Edits to a minibinder against an ester cyclase

The target is an ester cyclase from Actinomycetes.

Target sequence: MTKEDDLKTTYLSYIEAINLRQFDRMSEFAHDRLTFNGESVTREDYVATMRGHMDAVKDFVWKLEDLVIQGDHVAARLTDTGTPVKTWLGIEPTGAEVEFTEYAFYHFRDGRFEHMWYLLDALTIEDQLKTHV

Starting minibinder: NRKVERGRREAIRKHRRLKELAPYANTAFLQIVLEAAEQMYKNVDKTYKRIKALGEPDPKLEAKFLKLVVEFVKFAEEIIKLLEEAKREAEAS

Structure prediction before any mutation:
Amino acid sequence: MTKEDDLKTTYLSYIEAINLRQFDRMSEFAHDRLTFNGESVTREDYVATMRGHMDAVKDFVWKLEDLVIQGDHVAARLTDTGTPVKTWLGIEPTGAEVEFTEYAFYHFRDGRFEHMWYLLDALTIEDQLKTHV
Amino acid sequence: NRKVERGRREAIRKHRRLKELAPYANTAFLQIVLEAAEQMYKNVDKTYKRIKALGEPDPKLEAKFLKLVVEFVKFAEEIIKLLEEAKREAEAS
């Protein structure tokens, strides 16, 4: 098993844990302090953000479409789906389902990530929520 | 407003540098991060065009634009570092 194969296994477990709302497992995947889109935060801050998203979009699912690993770096492209039931990303729920692309990038150290970036397709989300009122 | 125009210029400058370095994205990892950076730039560009098309100041839309610029520039700077390293390795071989 290569180091990259181990990272792949870890990342797939992380995606599964998030989709199952197993937030108490995040110490298996993230360091106690990390950067999140360039901002230094605690793992608890990161988990609180994730819980907030899942509370606003209770049926939220991350579907992994592409996974690329190079050394200690992980790049993922996901299709995210769900129907917001609370104000989410500054937008009131309209009953519409959203389906959009997310990119996520991670730098791992000692089997856990300490730097991550993510990008949501905000314009698509906005359009989908506006057109189903 | 002058912050919006400065932000646009910085975003264009970073985007131009990414395009210059794009030939060195010779791994699947580098290619996917460039794809994401291009999408981030498209969001910056679209939001700028919305600001200009509106014809009246909209502080909320301007704040959204500036946030997108900061996020793009920070990400682009990280990707530029990776691409410059790839360029150095290619030229050393």

Every structure and outcome here is a model's prediction, and none comes from an experiment.

We begin with p.Glu35Asp and p.Arg50Leu, both in the binder's second helix, and the pair is predicted to weaken binding. Glu35 hydrogen-bonds to target Tyr103 and rests against it, whereas the shorter aspartate only grazes it. Arg50 forms a salt bridge with target Glu126, which uncharged leucine cannot keep. Either loss could be responsible, and we stay with the starting design.

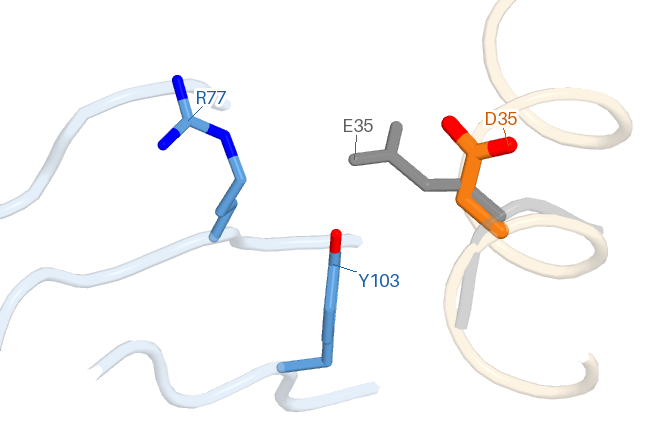
The binder edit p.Glu35Asp is shown with the old side chain in gray, the new one in orange and target Arg77 and Tyr103 in blue. The close-ups each come from a single predicted structure, whose polar contacts are dashed; the description keeps to bonds found in a majority of the models.

Next come p.Val33Leu and p.Glu35Tyr, which are predicted to weaken binding greatly. Originally Val33 sits against target Phe105, and Glu35 against target Tyr103. Both replacements are bulkier, so crowding is plausible, but the model cannot place this variant on the target reliably, leaving us no new contacts to examine.

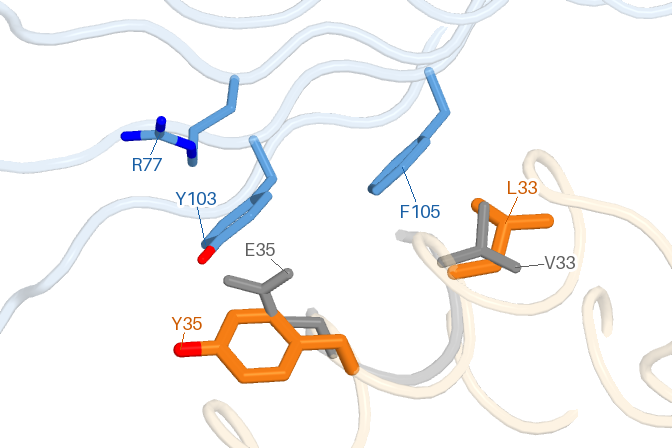
The edits p.Glu35Tyr and p.Val33Leu appear with target Arg77, Tyr103 and Phe105.

With p.Glu35Phe alone, predicted binding is about the same. Phenylalanine gives up the hydrogen bond to target Tyr103 but still lies against it, while binder Ala28 and Gln39 lose touch with target Val68 and Leu119, respectively. Contact between the rings may offset those losses. The edit is not kept.

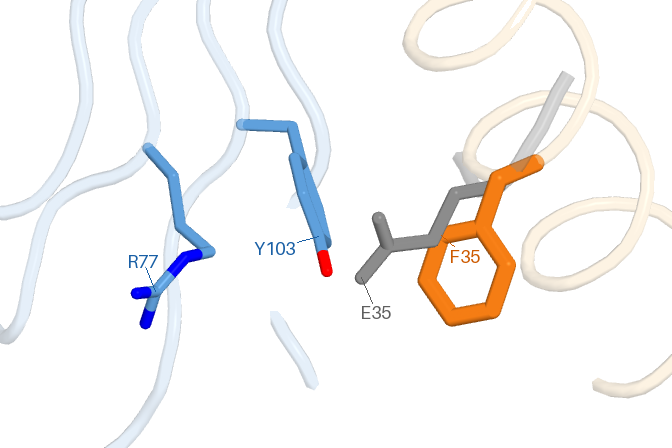
Here p.Glu35Phe is drawn beside target Arg77 and Tyr103.

The combination of p.Phe29Ser, p.Glu35Leu and p.Ala36Met is predicted to weaken binding sharply. It removes a ring that lies across target Gln70, His73 and Ala75, takes away the hydrogen-bonding partner of target Tyr103, and lengthens a side chain facing target Tyr103 and Phe105. No dependable bound structure emerges, and we cannot apportion the blame.

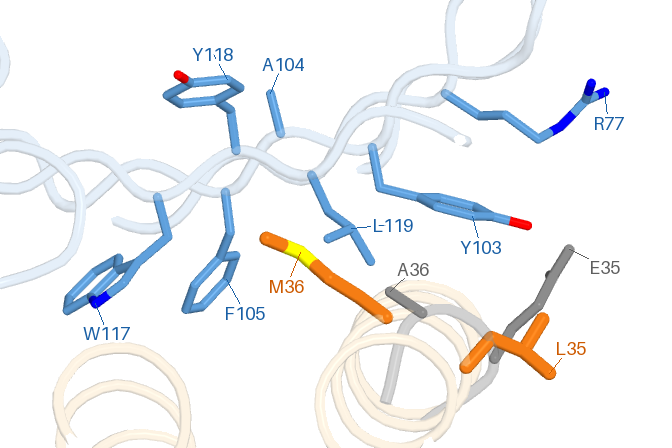
The edits p.Ala36Met and p.Glu35Leu are shown with target residues including Tyr103, Phe105 and Trp117.

Now take p.Phe29Leu, which leaves predicted binding essentially unchanged. Leucine, near the beginning of the second helix, keeps the ring's contacts with target Gln70, His73 and Ala75 and adds target Val68, so an aromatic group seems dispensable. Elsewhere, binder Lys74 gains a salt bridge to target Glu39, and binder Gln39 leaves target Leu119. The start remains the best design so far.

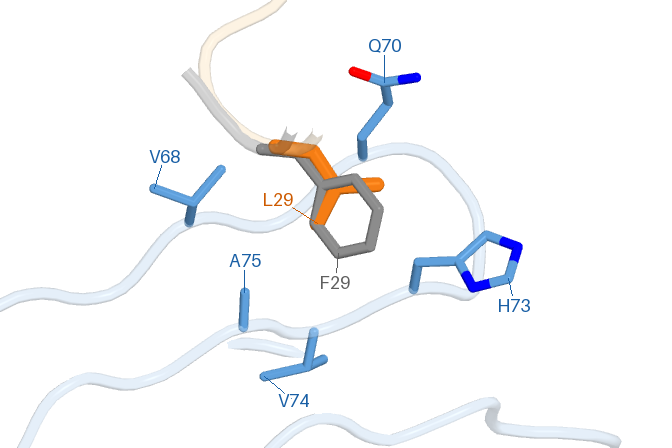
The edit p.Phe29Leu appears with target Val68, Gln70, His73 and Ala75.

Together, p.Phe29His, p.Gln39Arg and p.Asn43Val are predicted to weaken binding. Histidine meets the same residues as phenylalanine. Binder residue 39 shifts from target Leu119 to a hydrogen bond with target Tyr103, and residue 43 loses its faint contact with target Leu119, Leu120 and Leu123. The more polar ring or the retreat from these leucines may cost more than the new bond returns.

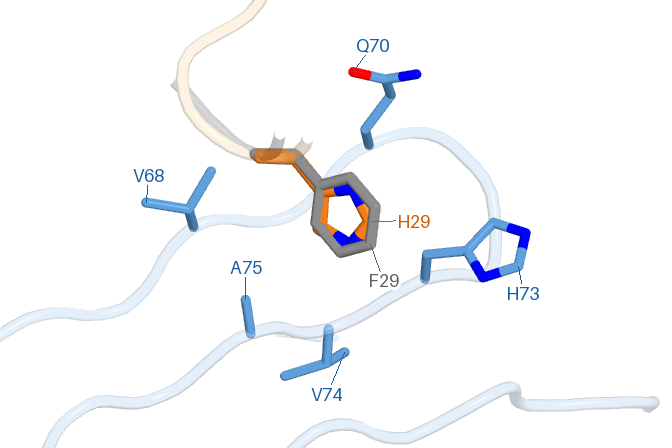
This view shows p.Phe29His with target Val68, Gln70, His73 and Ala75.

The single edit p.Ala36His is predicted to strengthen binding greatly. Alanine, in the second helix, reaches only target Tyr103 and Phe105. Histidine trades away the latter contact and spans Tyr103, Ala104, Trp117, Tyr118 and Leu119 on the target's strands. Its flat ring probably fills space on this aromatic surface that a methyl group leaves empty. Binder Phe29 also gains target Val68 and Phe105, although the salt bridge from binder Lys64 to target Glu126 is among the contacts lost. This becomes the best design so far.

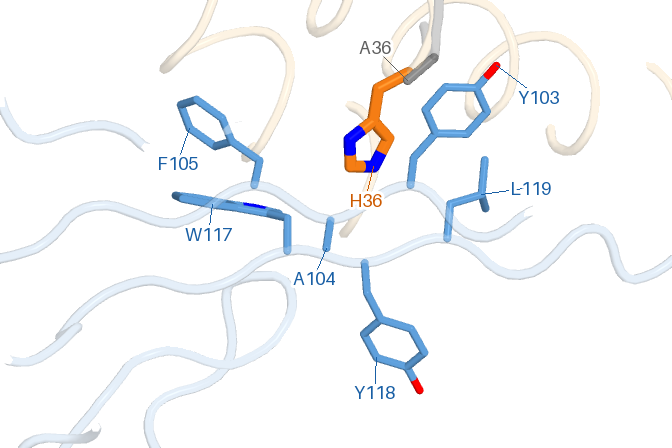
The edit p.Ala36His is drawn among target Tyr103, Ala104, Phe105, Trp117, Tyr118 and Leu119.

On that background, p.Val33Leu is predicted to weaken binding severely. Leucine touches target Phe105 just as valine does, but binder Leu82, in the third helix, loses its contact with that ring. The extra carbon may disturb how the helices fit around it, which would also agree with the earlier variant containing this edit.

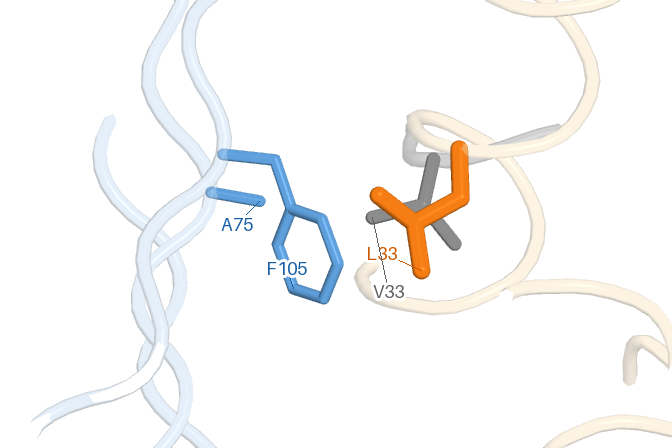
Here p.Val33Leu appears beside target Ala75 and Phe105.

Pairing p.His36Val with p.Phe75Trp is predicted to weaken binding by a wide margin. Valine lacks the reach behind histidine's broad contacts, and tryptophan enlarges a third-helix side chain already against target Phe105 and Trp117. A gap, crowding or both could follow, though the modelled placement is too uncertain to tell.

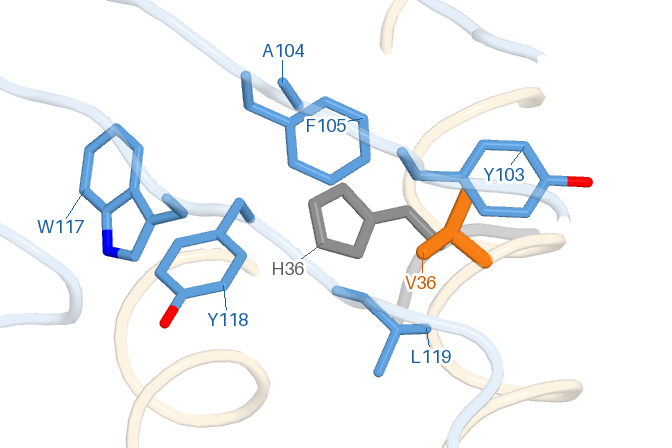
The edit p.His36Val is shown with target residues including Tyr103, Trp117 and Leu119.

Further along the second helix, p.Lys46Leu is predicted to weaken binding greatly. Both side chains rest on target Leu123. Binder His36 loses target Ala104 and binder Ile32 gains target Val68, but these shifts do not explain so large an effect. A hydrophobic neighbor on the target is evidently not enough reason to replace a lysine.

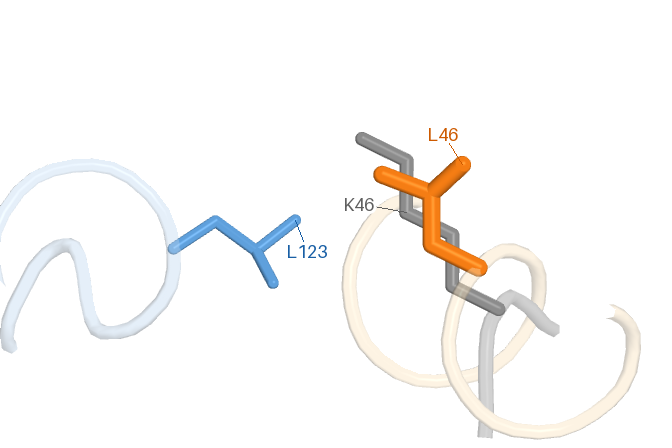
The edit p.Lys46Leu is drawn next to target Leu123.

A variant carrying p.Phe29Met, p.Lys46Arg and p.Leu82Val is predicted to weaken binding. Flexible methionine keeps the ring's partners and adds target Ile69 and Val74, while arginine stays on target Leu123. The shortened binder residue 82, however, no longer reaches target Phe105, and neither does binder Ile79. Looser packing around that ring may be the cost, though no edit is isolated here.

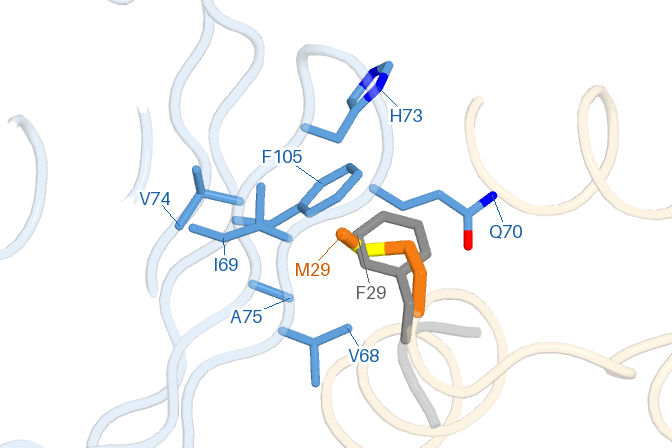
This close-up shows p.Phe29Met with target residues including Val68, Ile69, Val74 and Phe105.

Introducing p.Thr27His, p.His36Tyr and p.Ile79Met at once is predicted to weaken binding sharply. Beforehand, Thr27 hydrogen-bonds from a binder loop to target Gln70, His36 lies across the target's strands, and Ile79 meets target Phe105. Afterward, the model settles on no trustworthy arrangement. Tyrosine may be too large for position 36, but the other edits could matter as much.

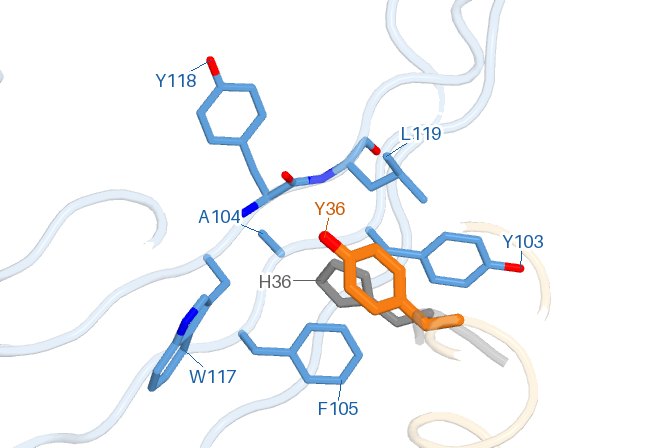
The edit p.His36Tyr appears with target residues including Tyr103, Phe105 and Trp117.

We return to p.Phe29Leu, now with His36 in the binder, and it is predicted to strengthen binding. Leucine touches the same target residues as phenylalanine: Val68, Gln70, His73, Ala75 and Phe105. Binder Thr27 settles against target Gln70, and binder Gln39 gains contact with target Tyr103 as binder Ile32 loses it. Since this edit makes little difference alongside Ala36, the smaller side chain may help the helix seat itself when histidine is present. We carry it forward.

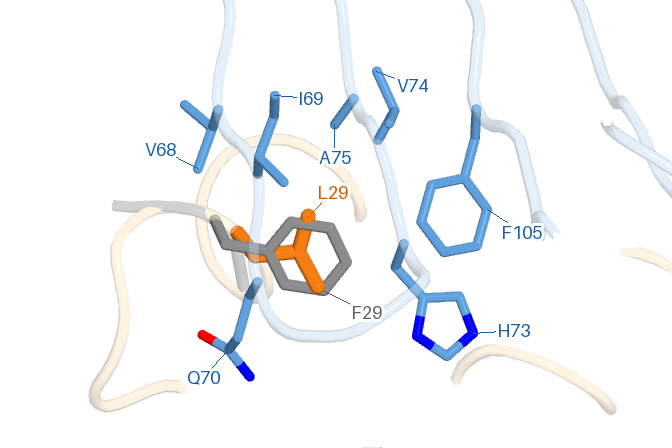
Here p.Phe29Leu is shown with target residues including Val68, Gln70, His73 and Phe105.

The edits p.Met40Ser and p.Asn43Gln are together predicted to strengthen binding. Serine retains methionine's contact with target Leu119. Asparagine only brushes the nearby target leucines, whereas glutamine, a carbon longer, hydrogen-bonds to the backbone of target Leu120. That reach is an attractive explanation, although serine may contribute too. Both edits join the best design so far.

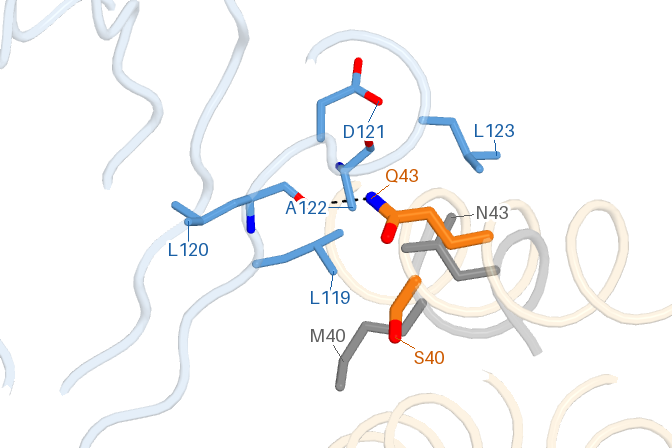
The edits p.Asn43Gln and p.Met40Ser are drawn with target Leu119 through Leu123.

Making p.Leu29Gly is predicted to weaken binding. In this background leucine covers target Val68, Gln70, His73 and Phe105, while glycine merely skims target Val68 and Ala75. Binder His36 also loses target Ala104. Lost nonpolar packing is the likely cause, and glycine may loosen the helix as well. Leucine stays.

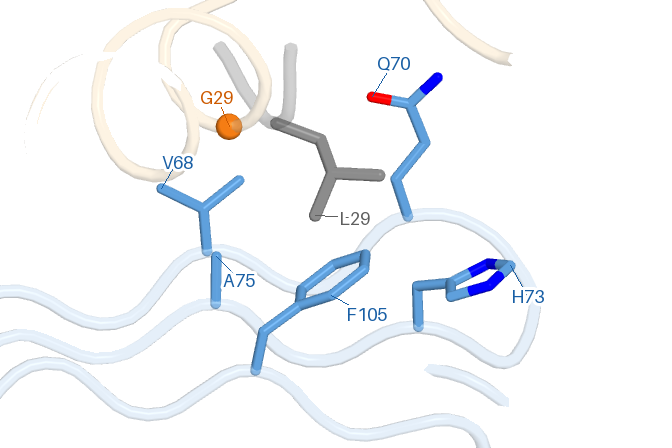
The edit p.Leu29Gly appears with target Val68, Gln70, His73, Ala75 and Phe105.

In the third helix, p.Lys74Ser is predicted to leave binding much as it is. Lysine leans on Gly38 in a target loop, and serine instead hydrogen-bonds to target Trp117. The exchange appears roughly even, and this variant is set aside.

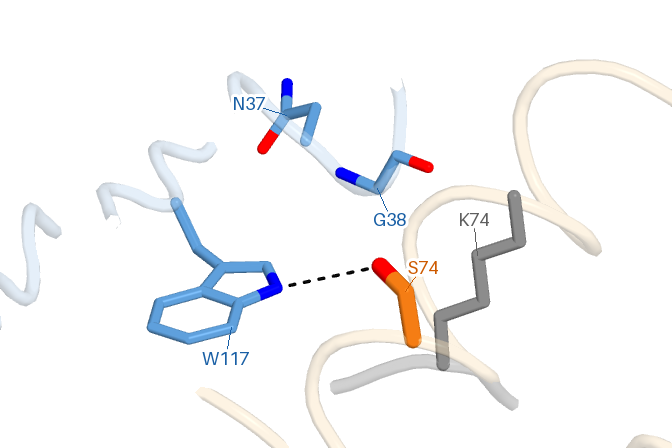
This view shows p.Lys74Ser with target Asn37, Gly38 and Trp117.

Combining p.Glu71Ala, p.Lys74Ser and p.Phe75Leu is predicted to strengthen binding. Alanine nestles against target Asn37, which glutamate scarcely meets. Serine now hydrogen-bonds to both target Trp117 and the backbone of target Gly38, and leucine preserves phenylalanine's contacts with target Phe105 and Trp117. Binder Lys67 gains a salt bridge to target Glu39 and binder Val70 reaches target Gly38, while binder Ile32 and Ile79 lose contacts. Smaller side chains may let the third helix approach the target loop, but the credit belongs to the set, and all three are kept.

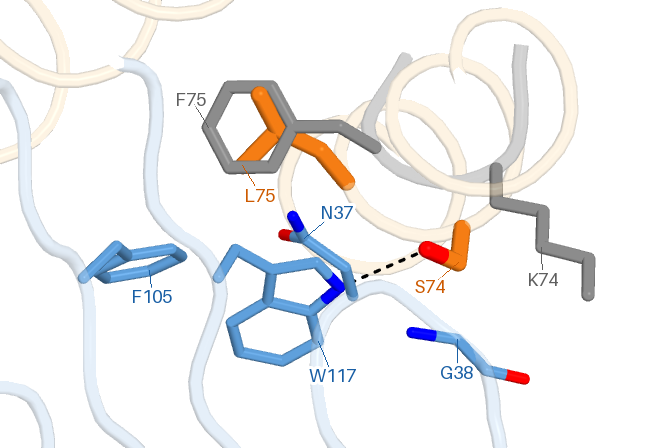
The edits p.Lys74Ser and p.Phe75Leu are shown with target Asn37, Gly38, Phe105 and Trp117.

That variant is the best overall, and it is predicted to bind far more strongly than the start. It carries p.Phe29Leu, p.Ala36His, p.Met40Ser, p.Asn43Gln, p.Glu71Ala, p.Lys74Ser and p.Phe75Leu.

Final sequence: NRKVERGRREAIRKHRRLKELAPYANTALLQIVLEHAEQSYKQVDKTYKRIKALGEPDPKLEAKFLKLVVAFVSLAEEIIKLLEEAKREAEAS

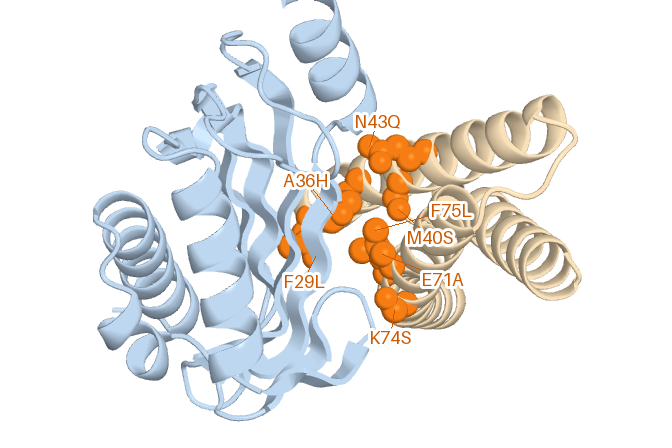
The whole final complex shows the target in pale blue and the binder in pale orange, with side chains that differ from the start as orange spheres.

So what does this target want from a binder? Along the second helix, the predictions favor histidine at position 36 above all, spanning target Tyr103, Trp117 and Leu119. With it they favor leucine at 29, against target Val68, His73 and Phe105, and a compact valine at 33. Serine at 40 is favored jointly with a glutamine at 43 that reaches the target's backbone. Lysine is preferred to leucine at 46, and the best design retains Arg50 and Lys64 as positive partners for target Glu126.

Along the third helix, the predictions favor a set of smaller side chains: alanine at 71 beside the target loop, a hydrogen-bonding serine at 74, and leucine at 75 against target Phe105 and Trp117. They argue against leucine at binder positions 33 or 46 and glycine at 29. Valine, methionine or tyrosine at 36 and tryptophan at 75 also deserve caution, although each appears only alongside other edits.